# Side-chain replacements in a nanobody against a Lactiplantibacillus prophage protein

The starting design is a nanobody (VHH) that rests against a prophage protein from Lactiplantibacillus, using all three CDR loops and part of its framework.

Target sequence: MSKLPQILYFWNEDNELDHSEFFMTDDELPNPLPGNATPVAPTNGLYEPITWDGTTWNGTDKDEWLAAHPVPVPEPSEQDKTNAALMLQIAQNKTAQDQFNAQAMLAIAAQNGGTN

Starting binder sequence: QVQLQESGGGLVQAGGSLRLSCVASGRTDDIDLNVWFRQAPGKERKFVAAISSRRIEYAESVKGRFTISRDNAKNTVHLQMNSLKPEDTAVYYCHSRPFRGSDEYWGKGTQVTVSS

Co-folded model of the target and the binder:
């Protein structure tokens, strides 16, 4: 047996690529071919699901595929966590200082208005 | 592009064993069908064994003596050859086919010589 195996590509009820099967000789191939199979290989790089249109295999639109397969958000690095903590501390210190300054100005104003 | 490299061939006495390996490199993520062929001097290349995600097949002359397996994590296909006979003497070739596309990849072959 010197011939390469032959491959059929099968689709499901939604015309989506389901699986492939190899066959050892031309005599092993179904004749006629099954109604849900083709010897036409899908091209490389198609996004799943891959669908048969009666003539060729089509991939899912890239943007649709990405929306259905969101990339996980990376964990913050230790440096990111430290930077965020420092920024929060700076903001809290500024708020505390602003509150202290405001209260001090009110107290000063109350004393001045009471003296005079 | 995929490059295939066979190893594990050599000289062994009849009744002995050898384990062939085929390591794939390059764009290996879509390889589904792996086949071993062999070719004795002056003869046609002959099918030995095939493996895919769905099926394993052997040539009748090697059934029960040879076992094909693969390790997808290492992109490696193995052929365990037991109870070797002088008739098994040949260059053994690794062949791979992707699930998508119609590329055919071949290794350079590894010599197996079985002495009586």
């Amino acid at each position: 047996m010197s011939k390469l195996p032959q491959i059929l590509y099968f689709w499901n009820e939604d015309n989506e690529l389901d699986h492939s099967e190899f066959f050892m000789t031309d005599d092993e191939l179904p004749n006629p071919l099954p109604g849900n199979a083709t010897p036409v290989a899908p091209t490389n790089g198609l996004y799943e699901p891959i669908t048969w249109d009666g003539t060729t295999w089509n991939g899912t639109d890239k943007d649709e595929w990405l929306a259905a397969h969101p990339v996980p958000v990376p964990e913050p690095s230790e440096q990111d966590k430290t930077n965020a903590a420092l920024m929060l501390q700076i903001a809290q210190n500024k708020t505390a200082q602003d509150q202290f300054n405001a209260q001090a100005m009110l107290a000063i104003a109350a004393q001045n208005g009471g003296t005079n | 592009q995929v490059q295939l490299q066979e190893s594990g061939g050599g000289l062994v006495q009849a009744g002995g064993s050898l384990r062939l390996s085929c390591v794939a490199s390059g764009r290996t993520d879509d390889i589904d069908l792996n086949v071993w062929f062999r070719q004795a001097p002056g003869k046609e290349r002959k099918f030995v064994a095939a493996i895919s995600s769905r099926r394993i097949e052997y040539a009748e002359s090697v059934k029960g003596r040879f076992t094909i397996s693969r390790d997808n994590a290492k992109n490696t296909v193995h052929l365990q050859m037991n109870s070797l006979k002088p008739e098994d003497t040949a260059v053994y070739y690794c062949h791979s086919r992707p699930f998508r596309g119609s590329d055919e990849y071949w290794g350079k072959g590894t010599q197996v010589t079985v002495s009586s």

Residues are numbered sequentially along each chain, not by an antibody scheme. The binder's framework meets the target's N-terminal segment, with binder Phe37 and Trp106 against target Leu4. CDR2 and Leu33 of CDR1 gather around target Phe22, on a strand. In CDR3, Phe99 lies across target Leu17, His19 and Ser20, while Arg100 pairs with target Glu48. All structures and binding outcomes here are computed predictions, not measurements.

## 1. Glu104→Gln

Binder Glu104, in CDR3, only grazes target Leu4. With Glu104→Gln, predicted binding comes out stronger than for the starting design, and this becomes the current lead.

Glutamine also just grazes Leu4, but contacts shift elsewhere. Binder Glu44 gains a hydrogen bond to the backbone of target Met1, and the backbone of binder Phe47 gains one to target Ser2, while binder Val35, Glu57 and His95 lose some packing. Removing a charge beside a hydrophobic residue may help the target's N-terminus settle.

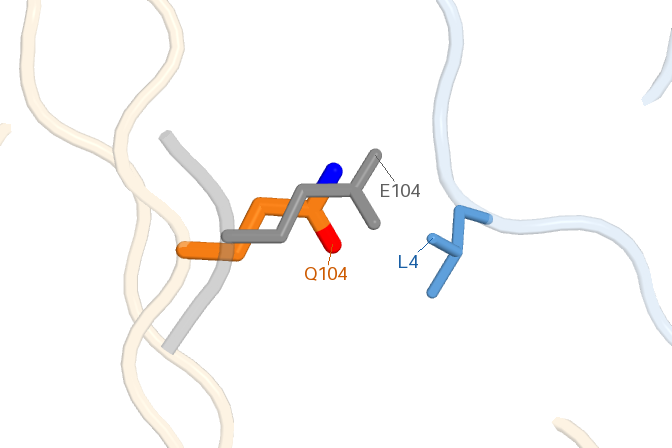
Glu104→Gln is shown with the old side chain gray, the new one orange and target Leu4 blue. These views use one predicted model apiece and draw its polar contacts as dashes; the text goes by what most predictions agree on, which may be fewer bonds.

## 2. Arg54→Lys

Binder Arg54, in CDR2, lies against target His19 and Glu21 and forms a salt bridge with the latter. It would seem that Arg54→Lys leaves predicted affinity far lower, so arginine stays.

No reliable bound arrangement emerges. Since lysine keeps the positive charge, the position probably depends on arginine's reach or its flat, hydrogen-bonding guanidinium group.

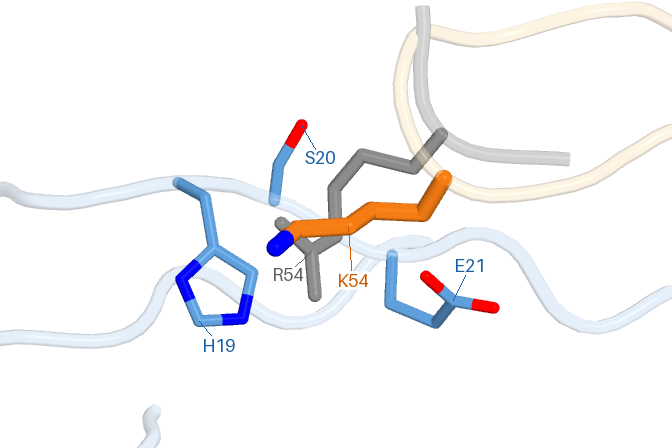
Arg54→Lys is shown beside target His19, Ser20 and Glu21.

## 3. Ser102→Pro

Binder Ser102, in CDR3, has no consistent contact with the target. Where Ser102→Pro is made, computed affinity climbs, and the replacement is carried forward.

Proline rests on target Thr43, and binder Arg97 gains packing against target Ile7, although binder Gly101 loses its backbone hydrogen bond to target Pro42. The ring adds nonpolar surface and restricts the backbone, which may hold the loop in a suitable shape.

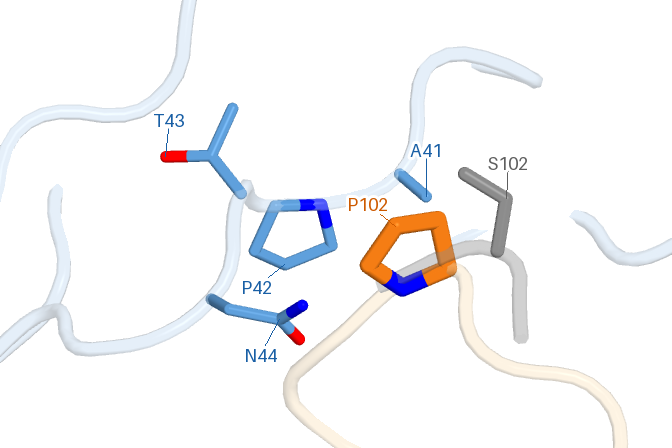
Ser102→Pro is shown with target Ala41, Pro42, Thr43 and Asn44.

## 4. Ile56→Thr/Gly101→Ser

Binder Ile56, in CDR2, makes no lasting contact, and Gly101, in CDR3, brushes target Tyr9, Ala41, Pro42 and Asn44. The model suggests that the pair leaves affinity higher than before, and both replacements join the current lead.

Ser101 packs against target Asn44 and hydrogen-bonds to it, whereas Thr56 only skims target Phe22. Binder Arg54 also renews its packing against target Glu21. Pairing serine with an amide is a plausible source of the gain, but neither replacement is tested alone.

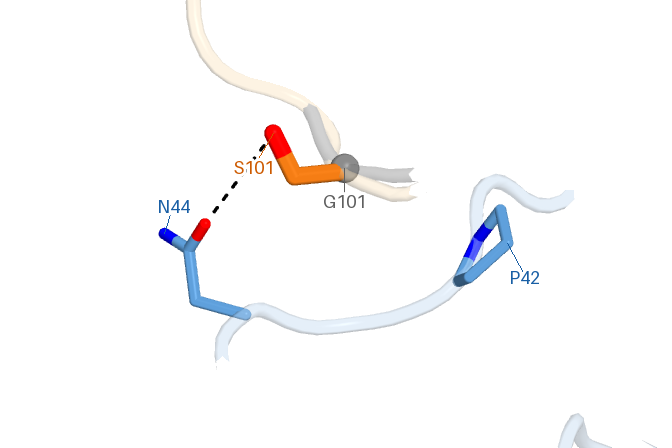
Gly101→Ser is shown with target Pro42 and Asn44.

## 5. Glu57→Thr

Binder Glu57, in CDR2, leans on target Phe22. With Glu57→Thr, modelled binding comes out about equal to that of the current lead, which is retained.

Threonine keeps the same contact, suggesting that it requires neither glutamate's length nor its charge.

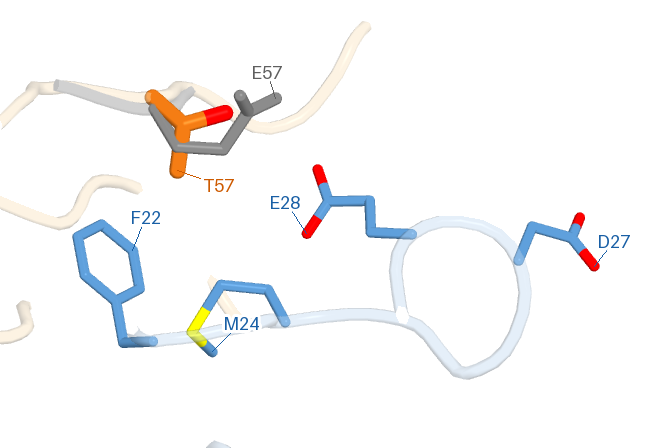
Glu57→Thr is shown with target Phe22, Met24, Asp27 and Glu28.

## 6. Glu57→Lys

The same binder glutamate, against target Phe22, now has its charge reversed. It would seem that Glu57→Lys leaves expected affinity about where it was, and Glu57 stays.

Lysine touches target Phe22, Met24 and Glu28 and forms a salt bridge with Glu28. The cost of desolvating the charges and ordering a flexible side chain may cancel the benefit.

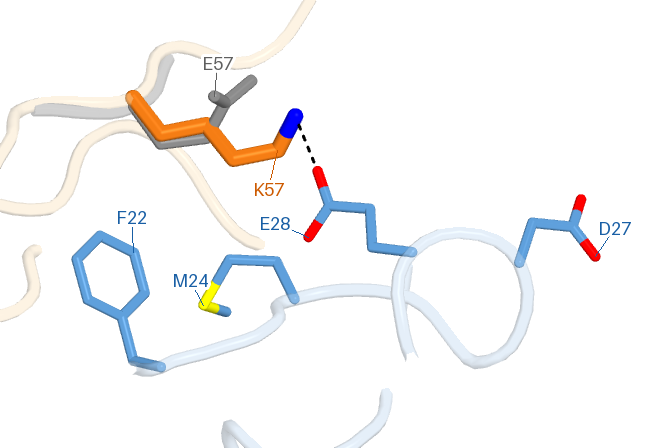
Glu57→Lys is shown with target Phe22, Met24, Asp27 and Glu28.

## 7. Arg54→Gly/Arg100→Gln

Binder Arg54 forms a salt bridge with target Glu21, and binder Arg100 forms one with target Glu48 while touching Ile50. Where both are replaced, predicted affinity drops steeply, and the design is set aside.

The binder cannot be placed with confidence. Losing two partners for target carboxylates is a likely cause, although the sensitivity of position 54 alone leaves the share of Arg100 unknown.

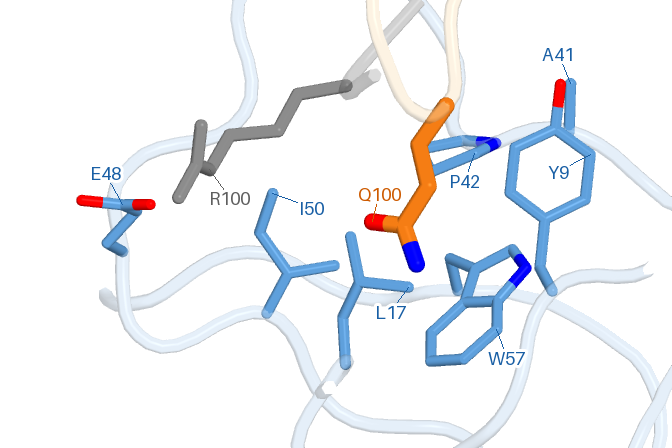
Arg100→Gln is overlaid on the earlier design's pose, near target residues including Pro42, Glu48 and Ile50.

## 8. Ser52→Asn/Phe99→Ser

Binder Ser52, in CDR2, sits against target Phe22, and binder Phe99 covers target Leu17, His19 and Ser20. The model suggests that these replacements leave affinity lower than before, so neither is kept.

Asn52 still meets Phe22, but Ser99 only grazes target Tyr9, Leu17 and Ser20. Binder Arg54 trades packing on target Glu21 for a hydrogen bond to His19, binder Arg100 gains target Leu17, and binder Arg97 loses target Ile7. The missing aromatic surface probably matters, though asparagine may contribute too.

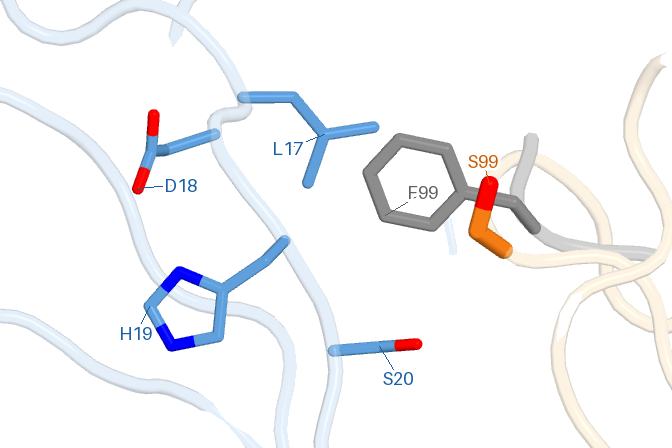
Phe99→Ser is shown with target Leu17, Asp18, His19 and Ser20.

## 9. Pro102→Phe

Binder Pro102 rests on Thr43 in a target loop. With Pro102→Phe, computed binding comes out far weaker than for the current lead, and proline stays.

There is no dependable pose to inspect. Phenylalanine may be too bulky here, and it also releases proline's restraint on the backbone.

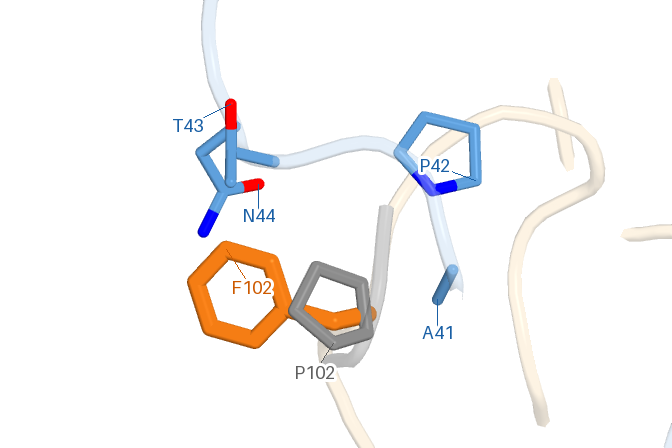
Pro102→Phe is overlaid on the earlier design's pose, beside target Ala41 through Asn44.

## 10. Ser52→Leu

Binder Ser52 is one of several residues around target Phe22. It would seem that Ser52→Leu leaves predicted affinity much lower, and the current lead stands.

No convincing complex is found. Leucine usually suits an aromatic neighbor, so the likely problem is lack of room.

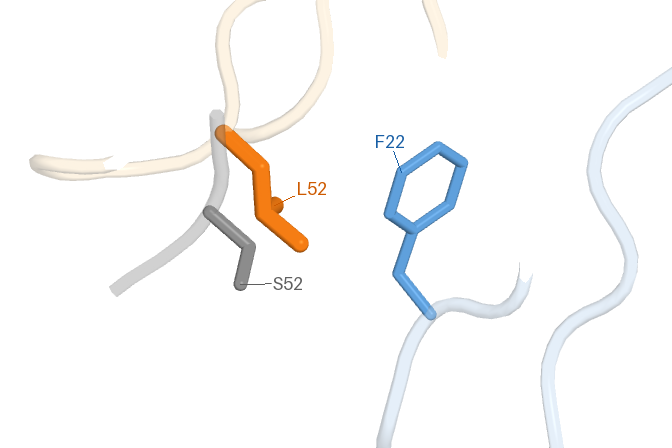
Ser52→Leu is shown beside target Phe22.

## 11. Leu33→Ile

Binder Leu33, in CDR1, spans target Pro5 and Phe22. Where Leu33→Ile is made, modelled affinity is roughly preserved, and the current lead keeps leucine.

Isoleucine holds on to Phe22 and exchanges Pro5 for target Ile7, while binder Asp32 gains a hydrogen bond to target Ser20. This nonpolar patch appears to accept either isomer.

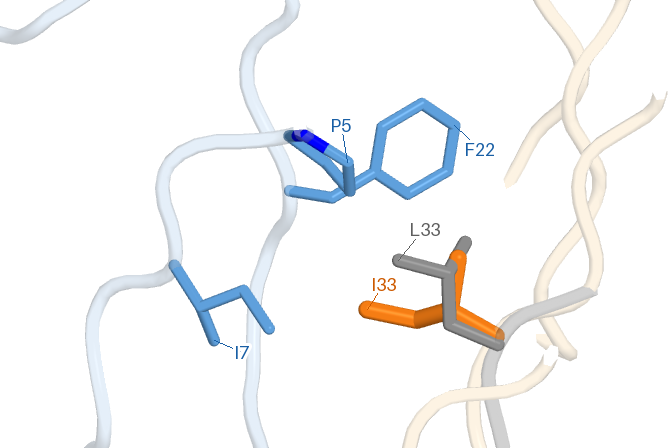
Leu33→Ile is shown with target Pro5, Ile7 and Phe22.

## 12. Phe99→Leu/Arg100→Tyr

In CDR3, Phe99 covers target Leu17, His19 and Ser20, and Arg100 meets target Glu48 and Ile50. The model suggests that this pair leaves affinity far lower than before, and it is not adopted.

Leu99 retains only His19, and Tyr100 touches Glu48 without a salt bridge. Binder Glu44 also loses its hydrogen bond to target Met1. Reduced packing and lost charge pairing could both contribute.

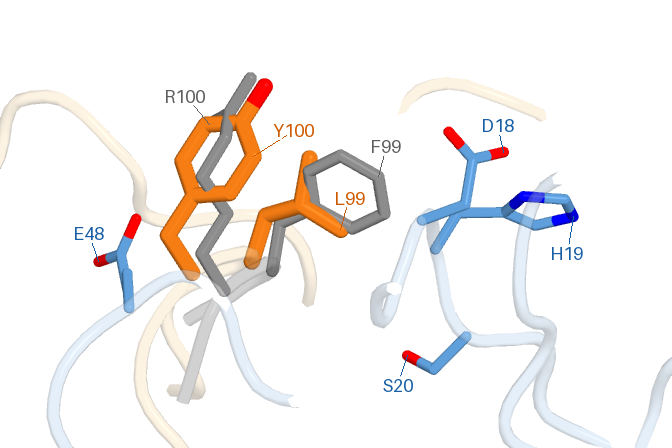
Phe99→Leu/Arg100→Tyr is shown with target Asp18, His19, Ser20 and Glu48, with the old binder overlaid on the new pose.

## 13. Glu57→Leu/Pro102→His

Binder Glu57 contacts target Phe22, and binder Pro102 contacts target Thr43. With both replaced, predicted binding comes out far weaker than for the current lead, which is unchanged.

Leu57 packs against target Phe22 and Met24, and binder Phe37 also reaches Met24, but His102 merely skims target Ala41 through Asn44. Given the earlier single replacements at both positions, losing proline is the likelier cause, though this design cannot prove it.

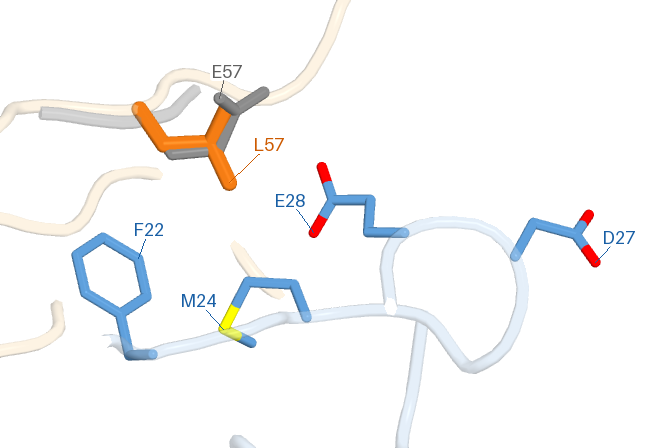
Glu57→Leu is shown with target Phe22, Met24, Asp27 and Glu28.

## 14. Leu33→Thr/Phe99→Asp

Binder Leu33 offers nonpolar surface to target Pro5 and Phe22, as binder Phe99 does to target Leu17, His19 and Ser20. It would seem that replacing both leaves computed affinity far lower, so both originals remain.

The model finds no trustworthy placement. Smaller, more polar side chains presumably weaken both patches, and aspartate would be costly to bury.

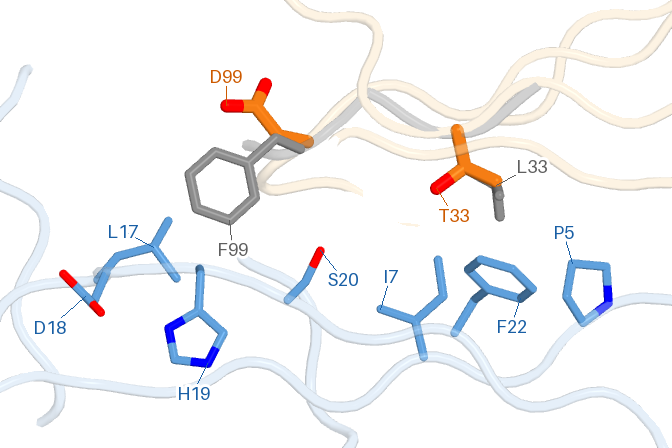
Leu33→Thr/Phe99→Asp is overlaid on the earlier design's pose, near target residues including Pro5, Leu17, His19 and Phe22.

## 15. Arg55→Val/Ser101→His

Binder Arg55, in CDR2, lies against target Phe22 and hydrogen-bonds to its backbone, while binder Ser101 bonds to target Asn44. Where these replacements are made, expected affinity falls sharply, and neither is carried forward.

The bound geometry is uncertain. Valine's side chain cannot donate a hydrogen bond, and histidine may not fit where serine does, but their effects cannot be separated.

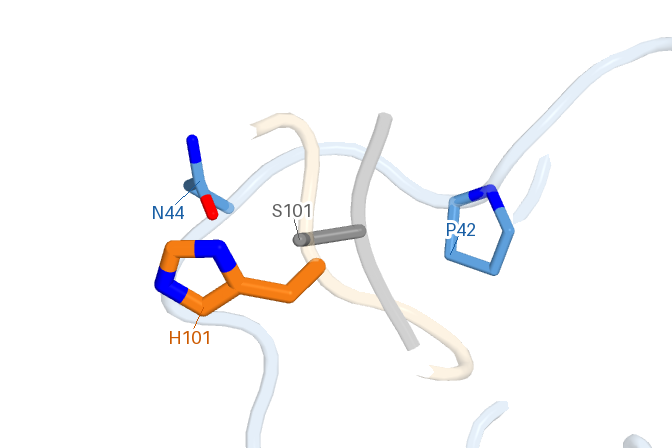
Ser101→His is overlaid on the earlier design's pose, beside target Pro42 and Asn44.

## 16. Ser52→Gly

Binder Ser52 presents its short side chain to target Phe22. The model suggests that Ser52→Gly leaves affinity lower than before, and serine stays.

Glycine hardly reaches Phe22, and binder Arg54 loses its salt bridge to target Glu21. New contacts from binder Asp32, Val35 and Arg55 to target Ser20, Pro5 and Glu28, respectively, apparently do not compensate. Together with the leucine result, this suggests a small space that is best filled.

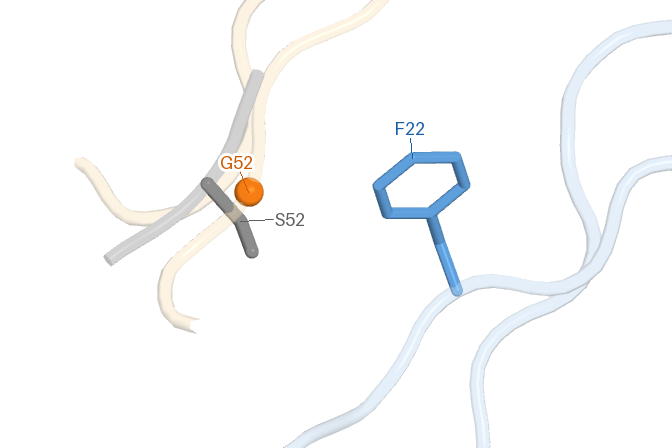
Ser52→Gly is shown beside target Phe22.

## 17. Leu33→Asp/Ala50→Ser

Binder Leu33 and Ala50, the latter in CDR2, both touch target Phe22, and Leu33 also meets target Pro5. With this pair of replacements, predicted binding comes out far weaker, and the current lead is kept.

No pose is credible enough to interpret. A carboxylate and a hydroxyl probably suit this hydrophobic patch poorly, although neither is tested separately.

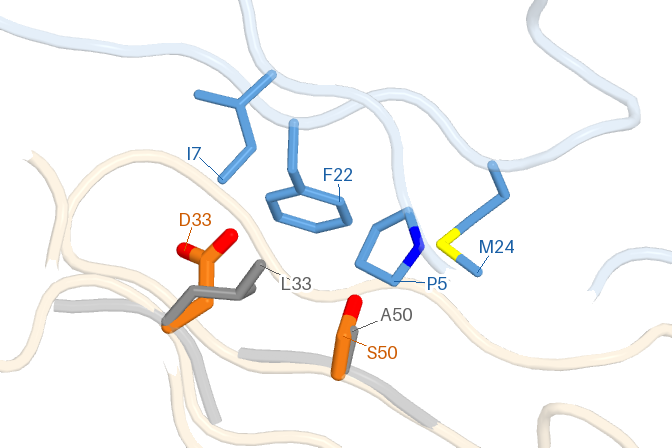
Leu33→Asp/Ala50→Ser is overlaid on the earlier design's pose, with target Pro5, Ile7, Phe22 and Met24.

## The resulting design

The best design overall is design 4, which carries Ile56→Thr/Gly101→Ser/Ser102→Pro/Glu104→Gln. Its predicted binding is far stronger than that of the starting design, and its interface is modelled with moderate confidence.

Final binder sequence: QVQLQESGGGLVQAGGSLRLSCVASGRTDDIDLNVWFRQAPGKERKFVAAISSRRTEYAESVKGRFTISRDNAKNTVHLQMNSLKPEDTAVYYCHSRPFRSPDQYWGKGTQVTVSS

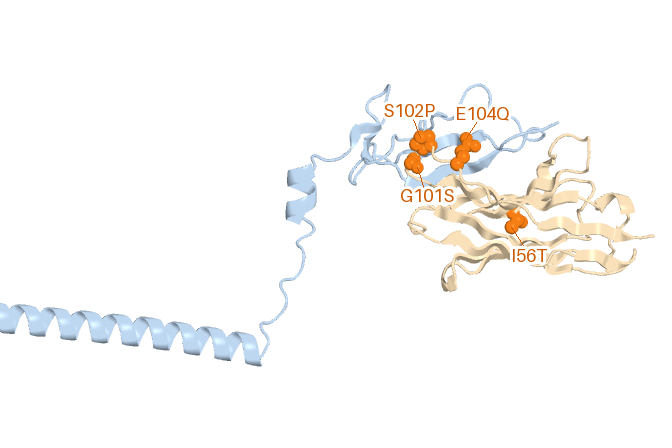
The final complex is shown with the target pale blue, the binder pale orange and the side chains that differ from the start as orange spheres.

## What this target wants from a binder

The predictions favor a close fit around target Phe22, with leucine or isoleucine at binder position 33 and a small serine at 52. Binder Ala50 and Arg55 also line this site, though each is changed only in combination. Binder position 57 is tolerant, accepting threonine or lysine without gain, whereas position 54 favors arginine, even over lysine, opposite target Glu21.

In CDR3, the predictions favor aromatic Phe99 over target Leu17, His19 and Ser20, positive Arg100 against target Glu48, and small, polar Ser101 at target Asn44, all inferred from paired replacements. Single replacements support proline at 102 and neutral glutamine at 104. Framework aromatics Phe37, Phe47 and Trp106 cover target Leu4 and Met24, but are never varied.

The models disfavor removing the arginines that pair with target glutamates, shrinking binder Phe99, placing bulky residues at binder positions 52 or 102, leaving 52 without a side chain, and making binder position 33 polar in the combinations tried.